Engineer: A tyrosine sits amid a run of aspartates on our target, a monooxygenase from Actinomycetota, or possibly one domain of it. The binder is an antibody Fv.

The target sequence: MTATREVGVDLQESGEDVRRMVTAIEKDNPGMRVTHLPGLIKVNSPGKLVIKRETIEDELGREWETHEFQLSIVSYYGNISDYDDDEIVISWDH

The starting design: VH: QVQLVQSGAEVKKPGSSVKVSCKASGYTFTIFNISWVRQAPGQGLEYLGIIIPIYDVANYNEKFKGRVTITADKSTSTAYMELSSLRSEDTAVYYCARFTNGRGAEEVGGAVWGQGTMVTVSS VL: DVVMTQSPLSLPVTLGQPASISCRSSQSLLREYGNPKLYWFQQRPGQSPRRLIYEVSNRDSGVPDRFSGSGSGTDFTLKISRVEAEDVGVYYCMQKLNLQKTFGQGTKLEIK

Here is the predicted structure of the unmutated complex.
Amino acid sequence: MTATREVGVDLQESGEDVRRMVTAIEKDNPGMRVTHLPGLIKVNSPGKLVIKRETIEDELGREWETHEFQLSIVSYYGNISDYDDDEIVISWDH
Amino acid sequence: QVQLVQSGAEVKKPGSSVKVSCKASGYTFTIFNISWVRQAPGQGLEYLGIIIPIYDVANYNEKFKGRVTITADKSTSTAYMELSSLRSEDTAVYYCARFTNGRGAEEVGGAVWGQGTMVTVSS
Amino acid sequence: DVVMTQSPLSLPVTLGQPASISCRSSQSLLREYGNPKLYWFQQRPGQSPRRLIYEVSNRDSGVPDRFSGSGSGTDFTLKISRVEAEDVGVYYCMQKLNLQKTFGQGTKLEIK
Repeated sequence: MTATREVGVDLQESGEDVRRMVTAIEKDNPGMRVTHLPGLIKVNSPGKLVIKRETIEDELGREWETHEFQLSIVSYYGNISDYDDDEIVISWDH
Repeated sequence: QVQLVQSGAEVKKPGSSVKVSCKASGYTFTIFNISWVRQAPGQGLEYLGIIIPIYDVANYNEKFKGRVTITADKSTSTAYMELSSLRSEDTAVYYCARFTNGRGAEEVGGAVWGQGTMVTVSS
Repeated sequence: DVVMTQSPLSLPVTLGQPASISCRSSQSLLREYGNPKLYWFQQRPGQSPRRLIYEVSNRDSGVPDRFSGSGSGTDFTLKISRVEAEDVGVYYCMQKLNLQKTFGQGTKLEIK
């Protein structure tokens, strides 16, 4: 049995909106881990992390665009294997 | 209005390179990706690759990997496609295009194409 | 590698009659969520392509309602309910998988 290589993002802790975003991301990524540090929220997911516009908008209660995710990111771990107006996908795929 | 304006037509010799520019206006350049597509005379559309300006990441059609380089200059809102080791079968109109996947089509312009750049490779 | 196969490649149609263009993918475009990323483009003579349909069945702004898209899995169809003279051109399907895009060969629509 081979352990799945994790991917992830580090998000800037900037208040309630980023916490709601993390809730949305958890809904879309079973097995995700969240670690709260001073000023930082670390998100780790086995193999794949999907950030969906629709789920984030539902949690925020407002419009949100995938390009806005960049404003929250401190760093990411993995490859950007998809990026468009519906979602961002981080994985080790090319 | 959202607009992609490409550089002018080029005539090239076999073995040389060509670099086509695509200047974007009417939107914030880093928000959307730019794809490159070509069309040989009388032929269909062929995808070359994409640039994701906000992350500075390019991805290519494997058929052209090693010969094509796609870049973006955020300060001038311009994408570039460079094709090297040109052959006569590379004679085509080269397009840049900004696509969205879905719902945003009505609000942000779903697909915007440049006017095309004719590249002729002949001796 | 996803291959998109269109039929017919040439489609002569009488004005006012319906037209139907088929697009088949070499692998399923089904998604766990949302519609397949399957698109239709029109290229009129001497022009850049223009998108007609996004995500299988949704018309872009300004596209006449005589154009409709349908399909699922590997089989997709563009229909024109009543062909008009301005519909002359080449029609392409396209799929998106991650960052890759693949076009069909094109279907040339002509008036008989």

Analyst: That is Tyr83, within the acidic stretch from Asp82 to Glu87. Binder residues carry HC or LC for heavy or light chain, the rest are the target's, and numbering is sequential along each chain. Every structure and outcome here is predicted, and none is measured.

Engineer: What does LC Glu55→Gln do?

Analyst: The ranking hardly moves. In CDR-L2, a negative charge near Asp86 gives way to a hydrogen bond, while LC Lys37 shifts its salt bridge from Asp86 to Asp84. The starting design remains the incumbent, our best so far.

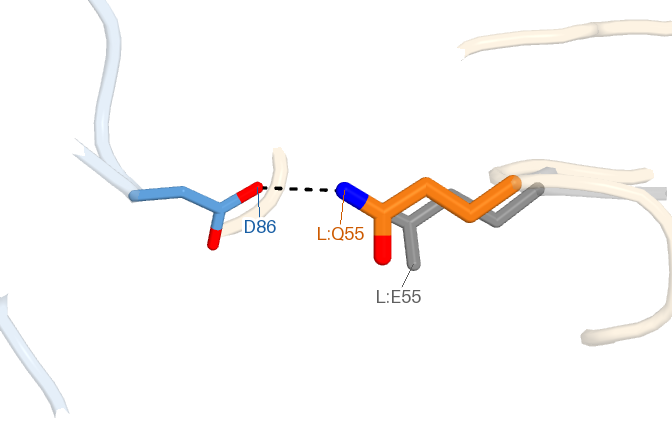
LC Glu55→Gln beside Asp86, with the old side chain gray, the new one orange and the target blue. Here and below, any dashes link polar atoms that lie close in one sampled model; the text follows the consensus of the predictions, so the two can differ.

Engineer: And HC Ile52→Leu with LC Leu99→Ile?

Analyst: Predicted affinity decreases sharply. HC Ile52 rests against Tyr83 and LC Leu99 against Ser81 and Asp82, but the variant cannot be placed reliably. Only branching changes, so shape may matter at either position or both.

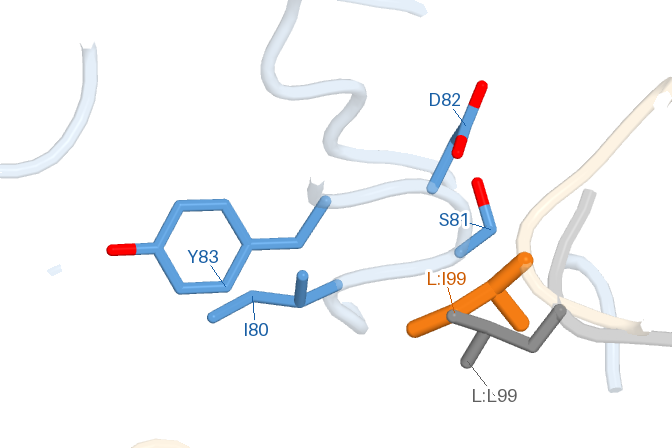
LC Leu99→Ile near Ile80, Ser81, Asp82 and Tyr83.

Engineer: How does HC Gly102→Tyr fare?

Analyst: It ranks better and becomes the incumbent. The CDR-H3 glycine only grazes Asp85, whereas tyrosine lies against Glu65 and hydrogen-bonds to Asp85 through its backbone. HC Thr100 also gains a bond to Asp85, and HC Arg103 a salt bridge to Glu57. The loop seems better seated, although HC Asn101 lets go of Asp84.

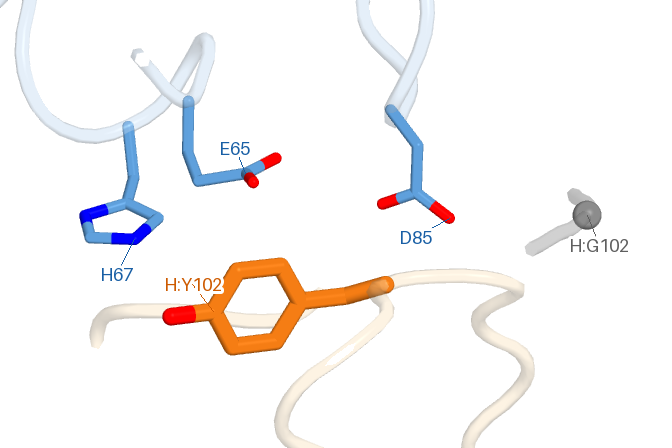
HC Gly102→Tyr near Glu65, His67 and Asp85, with the old binder overlaid on the new pose.

Engineer: What about HC Asn59→Gly, HC Thr100→Asp, HC Tyr102→Asn and LC Tyr33→Leu?

Analyst: They rank about level with the incumbent, which stays. HC Asn102 hydrogen-bonds to Asp84, Asp85 and Asp86. That may offset the bonds lost from HC Thr100 to Asp85 and LC Tyr33 to Glu87. LC Leu33 still meets Lys52, and HC Gly59 gives up only a faint touch on His94.

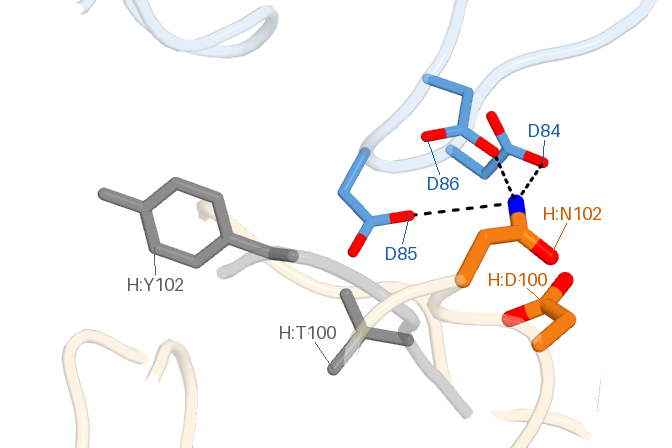
HC Tyr102→Asn and HC Thr100→Asp near Asp84, Asp85 and Asp86, with the old binder overlaid on the new pose.

Engineer: This step combines HC Ile54→Thr, HC Tyr55→Gln, HC Tyr102→Leu and LC Tyr33→Trp. What happens?

Analyst: It ranks far worse. HC Thr54 hydrogen-bonds to Gln70, but both CDR-H2 positions leave Tyr83, and their contacts with His67 and Ile73 go too. HC Leu102 keeps Glu65, while LC Trp33 touches Glu87 without the hydrogen bond. Lost hydrophobic cover is a plausible cause, though no substitution is isolated.

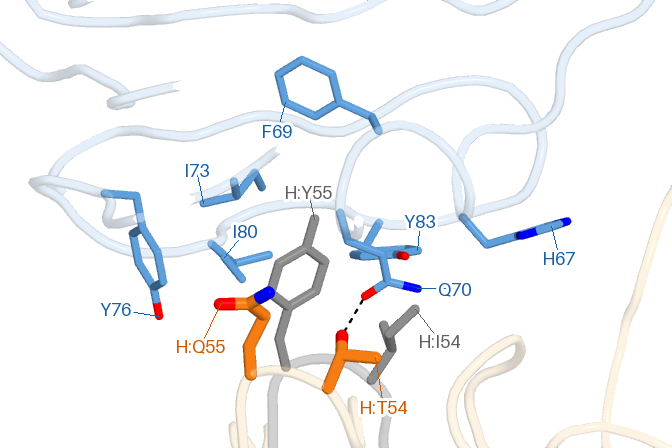
HC Tyr55→Gln and HC Ile54→Thr among His67, Gln70, Ile73, Tyr76, Ile80 and Tyr83.

Engineer: And HC Tyr102→Met with LC Asn98→His?

Analyst: There is a large decrease in predicted affinity. Methionine retains the Glu65 contact and the backbone bond to Asp85. Histidine only brushes Asp82, where asparagine sits closely, and HC Arg103 loses its salt bridge to Glu63. These modest changes don't explain so large a drop.

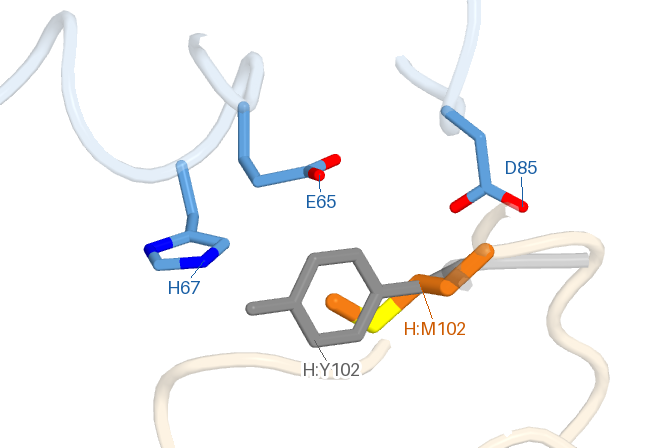
HC Tyr102→Met near Glu65, His67 and Asp85.

Engineer: What comes of HC Asn33→Trp with HC Arg103→Asp?

Analyst: The pair ranks far worse, with no dependable pose. HC Asn33 hydrogen-bonds to the Tyr83 backbone, where tryptophan may be too bulky. HC Arg103, though near Arg53, pairs with Glu57, Glu63 and Glu65, which would probably repel aspartate. Either could be responsible.

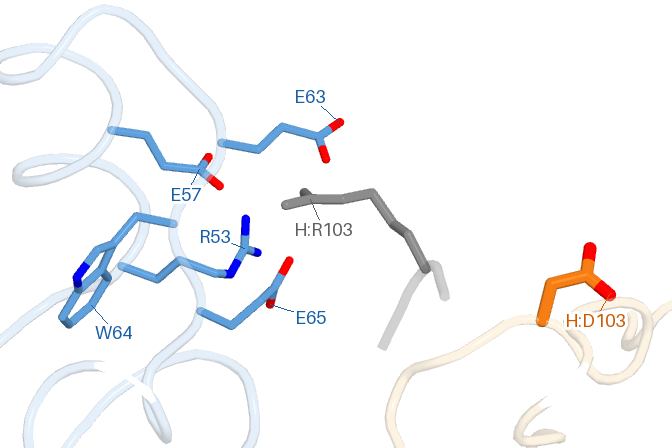
HC Arg103→Asp among Arg53, Glu57, Glu63 and Glu65, with the variant overlaid on the earlier pose.

Engineer: How about HC Asn33→Pro with LC Asn98→Gly?

Analyst: Predicted affinity increases, and both carry forward. Proline keeps contact with Tyr83 without the hydrogen bond. Glycine largely withdraws from Asp82, while neighboring LC Leu99 now reaches Tyr83. A snugger fit around that ring may be the benefit, but neither substitution can take the credit alone.

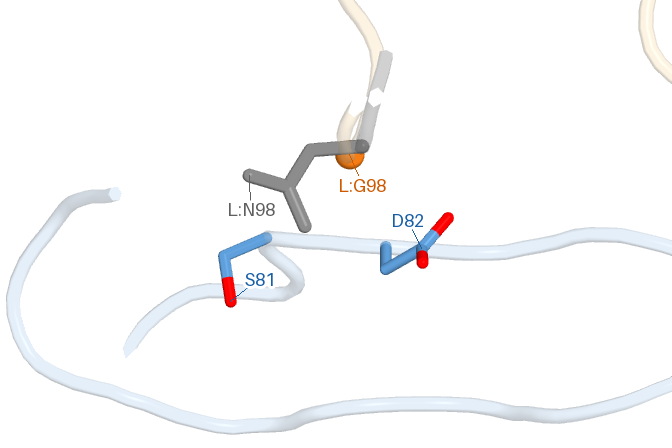
LC Asn98→Gly beside Ser81 and Asp82.

Engineer: And HC Thr100→Ala?

Analyst: It ranks worse, so threonine stays. Alanine lacks the hydroxyl that bonds to Asp85, and HC Val57 also loses Ile80. The bond seems useful in this setting; the earlier aspartate variant may have managed without it because HC Asn102 engaged Asp85.

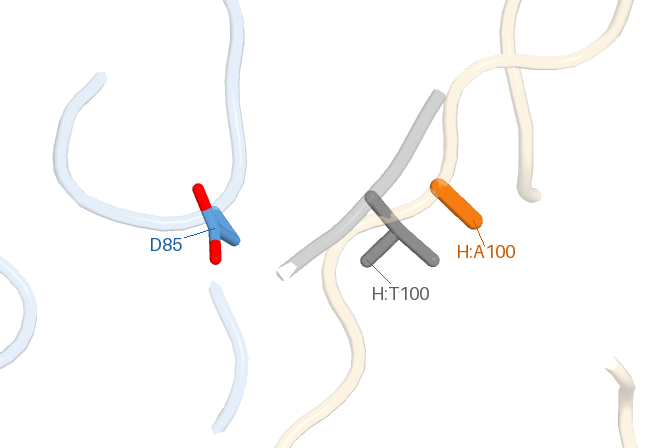
HC Thr100→Ala beside Asp85.

Engineer: Take HC Ile31→Thr, HC Ile54→Leu, HC Arg103→Phe and LC Leu99→Trp together.

Analyst: Predicted affinity decreases steeply, and the binder's placement becomes uncertain. In the incumbent, both isoleucines touch His67, the arginine pairs with Glu57 and Glu65, and the leucine lies along Ser81 to Tyr83. Lost charge or added bulk could be the cause.

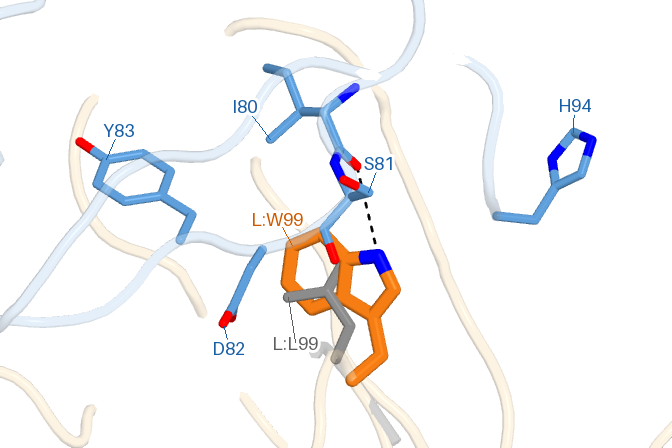
LC Leu99→Trp near Ser81, Asp82, Tyr83 and His94.

Engineer: What of HC Phe32→Thr, LC Tyr33→Val, LC Lys37→Leu and LC Leu99→Ile?

Analyst: This ranks far worse too, without a trustworthy pose. It removes the lysine that pairs with Asp84 and Asp86 and the tyrosine that bonds to Glu87; the phenylalanine only skims Asp85. LC Ile99 again accompanies a large loss, but its own effect is unresolved.

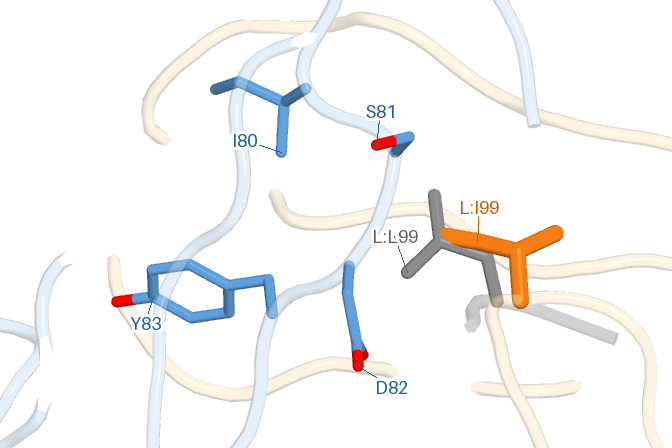
LC Leu99→Ile near Ile80 through Tyr83, with the variant overlaid on the earlier pose.

Engineer: What does HC Ile31→Asp do alone?

Analyst: Predicted affinity is essentially unchanged, and the incumbent stands. This CDR-H1 aspartate keeps contact with His67 and adds a hydrogen bond, while HC Ile54 slips off that histidine, perhaps an even trade.

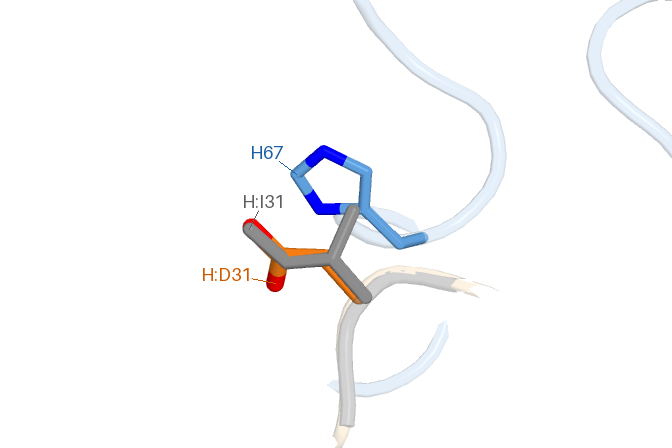
HC Ile31→Asp beside His67.

Engineer: And HC Pro33→Phe?

Analyst: That ranks far worse. Phenylalanine still meets Tyr83, but CDR-H2 contacts rearrange: HC Ile52 trades Tyr83 for Ile80, HC Ile54 loses His67 and HC Tyr55 loses Gln70. Despite new hydrogen bonds elsewhere, a large ring probably crowds this spot, which also fits the tryptophan variant.

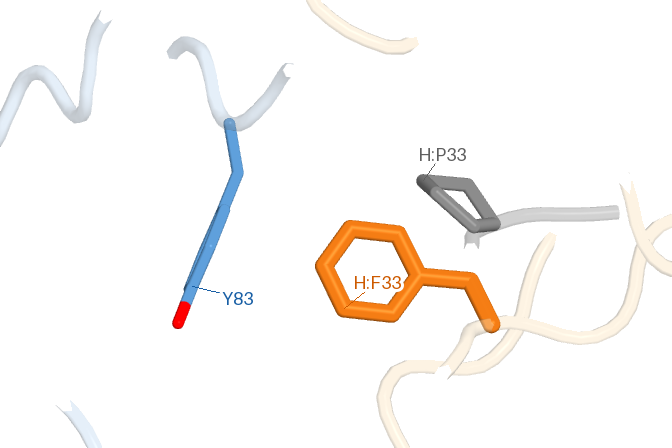
HC Pro33→Phe beside Tyr83.

Engineer: How do HC Ile31→Asp, HC Ile54→Tyr, HC Tyr102→Gly and HC Gly104→Arg fare?

Analyst: Together they rank better, giving a new incumbent. HC Arg104 forms a salt bridge with Glu65, where glycine offered nothing. HC Tyr54 hydrogen-bonds to the Gln70 backbone, and HC Phe32 joins HC Asp31 against His67. HC Tyr102 has no stable contact going into this step, so removing it may cost little. HC Thr100 loses its Asp85 bond as HC Asn101 gains contacts with Asp85 and Asp86. The credit belongs to the set.

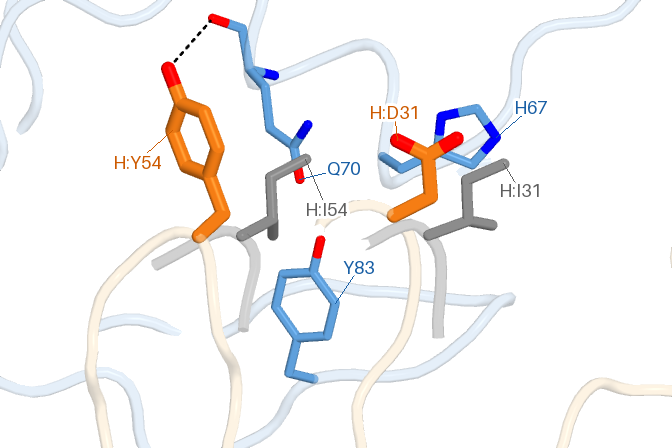
HC Ile54→Tyr and HC Ile31→Asp near His67, Gln70 and Tyr83.

Engineer: And HC Tyr54→Val with HC Tyr55→Phe?

Analyst: The ranking is about the same, so neither is kept. Valine gives up the bond to the Gln70 backbone but reaches Tyr83. Phenylalanine still covers Ile73, Tyr76, Ile80 and Tyr83 and adds Gln70, suggesting that the ring matters more than the hydroxyl.

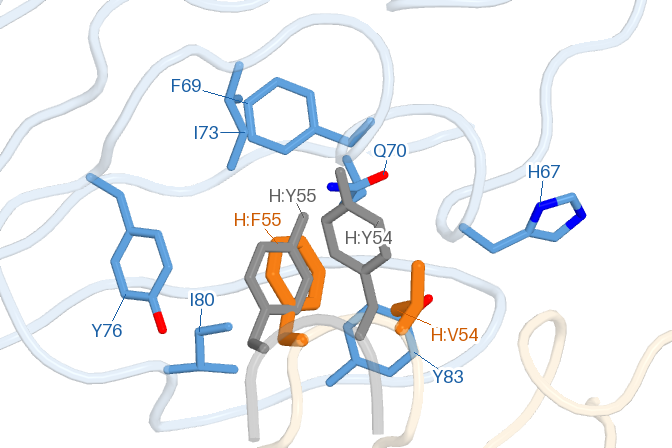
HC Tyr55→Phe and HC Tyr54→Val among Gln70, Ile73, Tyr76, Ile80 and Tyr83.

Engineer: Which design is best overall?

Analyst: The incumbent, which ranks far better than the start and has a confidently predicted interface. It carries HC Ile31→Asp, HC Asn33→Pro, HC Ile54→Tyr, HC Gly104→Arg and LC Asn98→Gly, with HC position 102 back at glycine.

Its sequence: VH: QVQLVQSGAEVKKPGSSVKVSCKASGYTFTDFPISWVRQAPGQGLEYLGIIIPYYDVANYNEKFKGRVTITADKSTSTAYMELSSLRSEDTAVYYCARFTNGRRAEEVGGAVWGQGTMVTVSS VL: DVVMTQSPLSLPVTLGQPASISCRSSQSLLREYGNPKLYWFQQRPGQSPRRLIYEVSNRDSGVPDRFSGSGSGTDFTLKISRVEAEDVGVYYCMQKLGLQKTFGQGTKLEIK

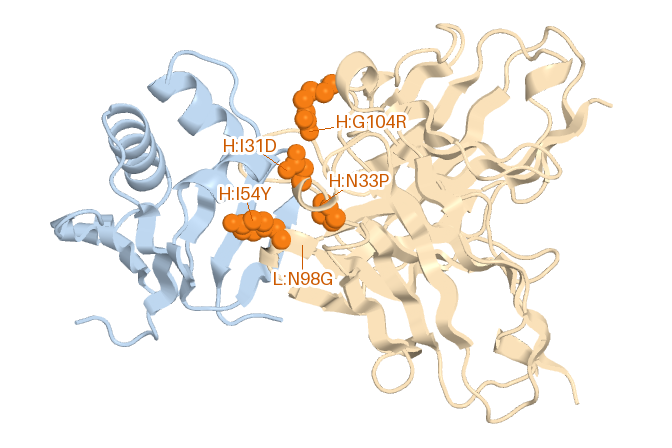
The final complex, with the target pale blue, the binder pale orange and side chains that differ from the start as orange spheres.

Engineer: So what does this target want from a binder?

Analyst: The predictions favor close nonpolar packing around Tyr83, from compact HC Pro33, HC Ile52 and LC Leu99, with an aromatic ring at HC position 55 covering Ile73, Tyr76 and Ile80. There is more latitude by His67 and Gln70: well-ranked designs have isoleucine or aspartate at HC position 31, and isoleucine, tyrosine or valine at HC position 54.

They also favor positive charge facing the acidic surface: HC Arg103 and HC Arg104 toward the Glu57 and Glu65 patch, and LC Arg31, LC Lys37 and LC Lys96 along Asp82 to Glu87, with CDR-H3 hydrogen-bonding to Asp85. The clearest thing to avoid is a bulky aromatic at HC position 33, followed by alanine at HC position 100. Removing those positive charges, putting small polar residues at HC positions 54 and 55, or reshaping LC Leu99 also looks unfavorable, though that evidence comes only from combined substitutions.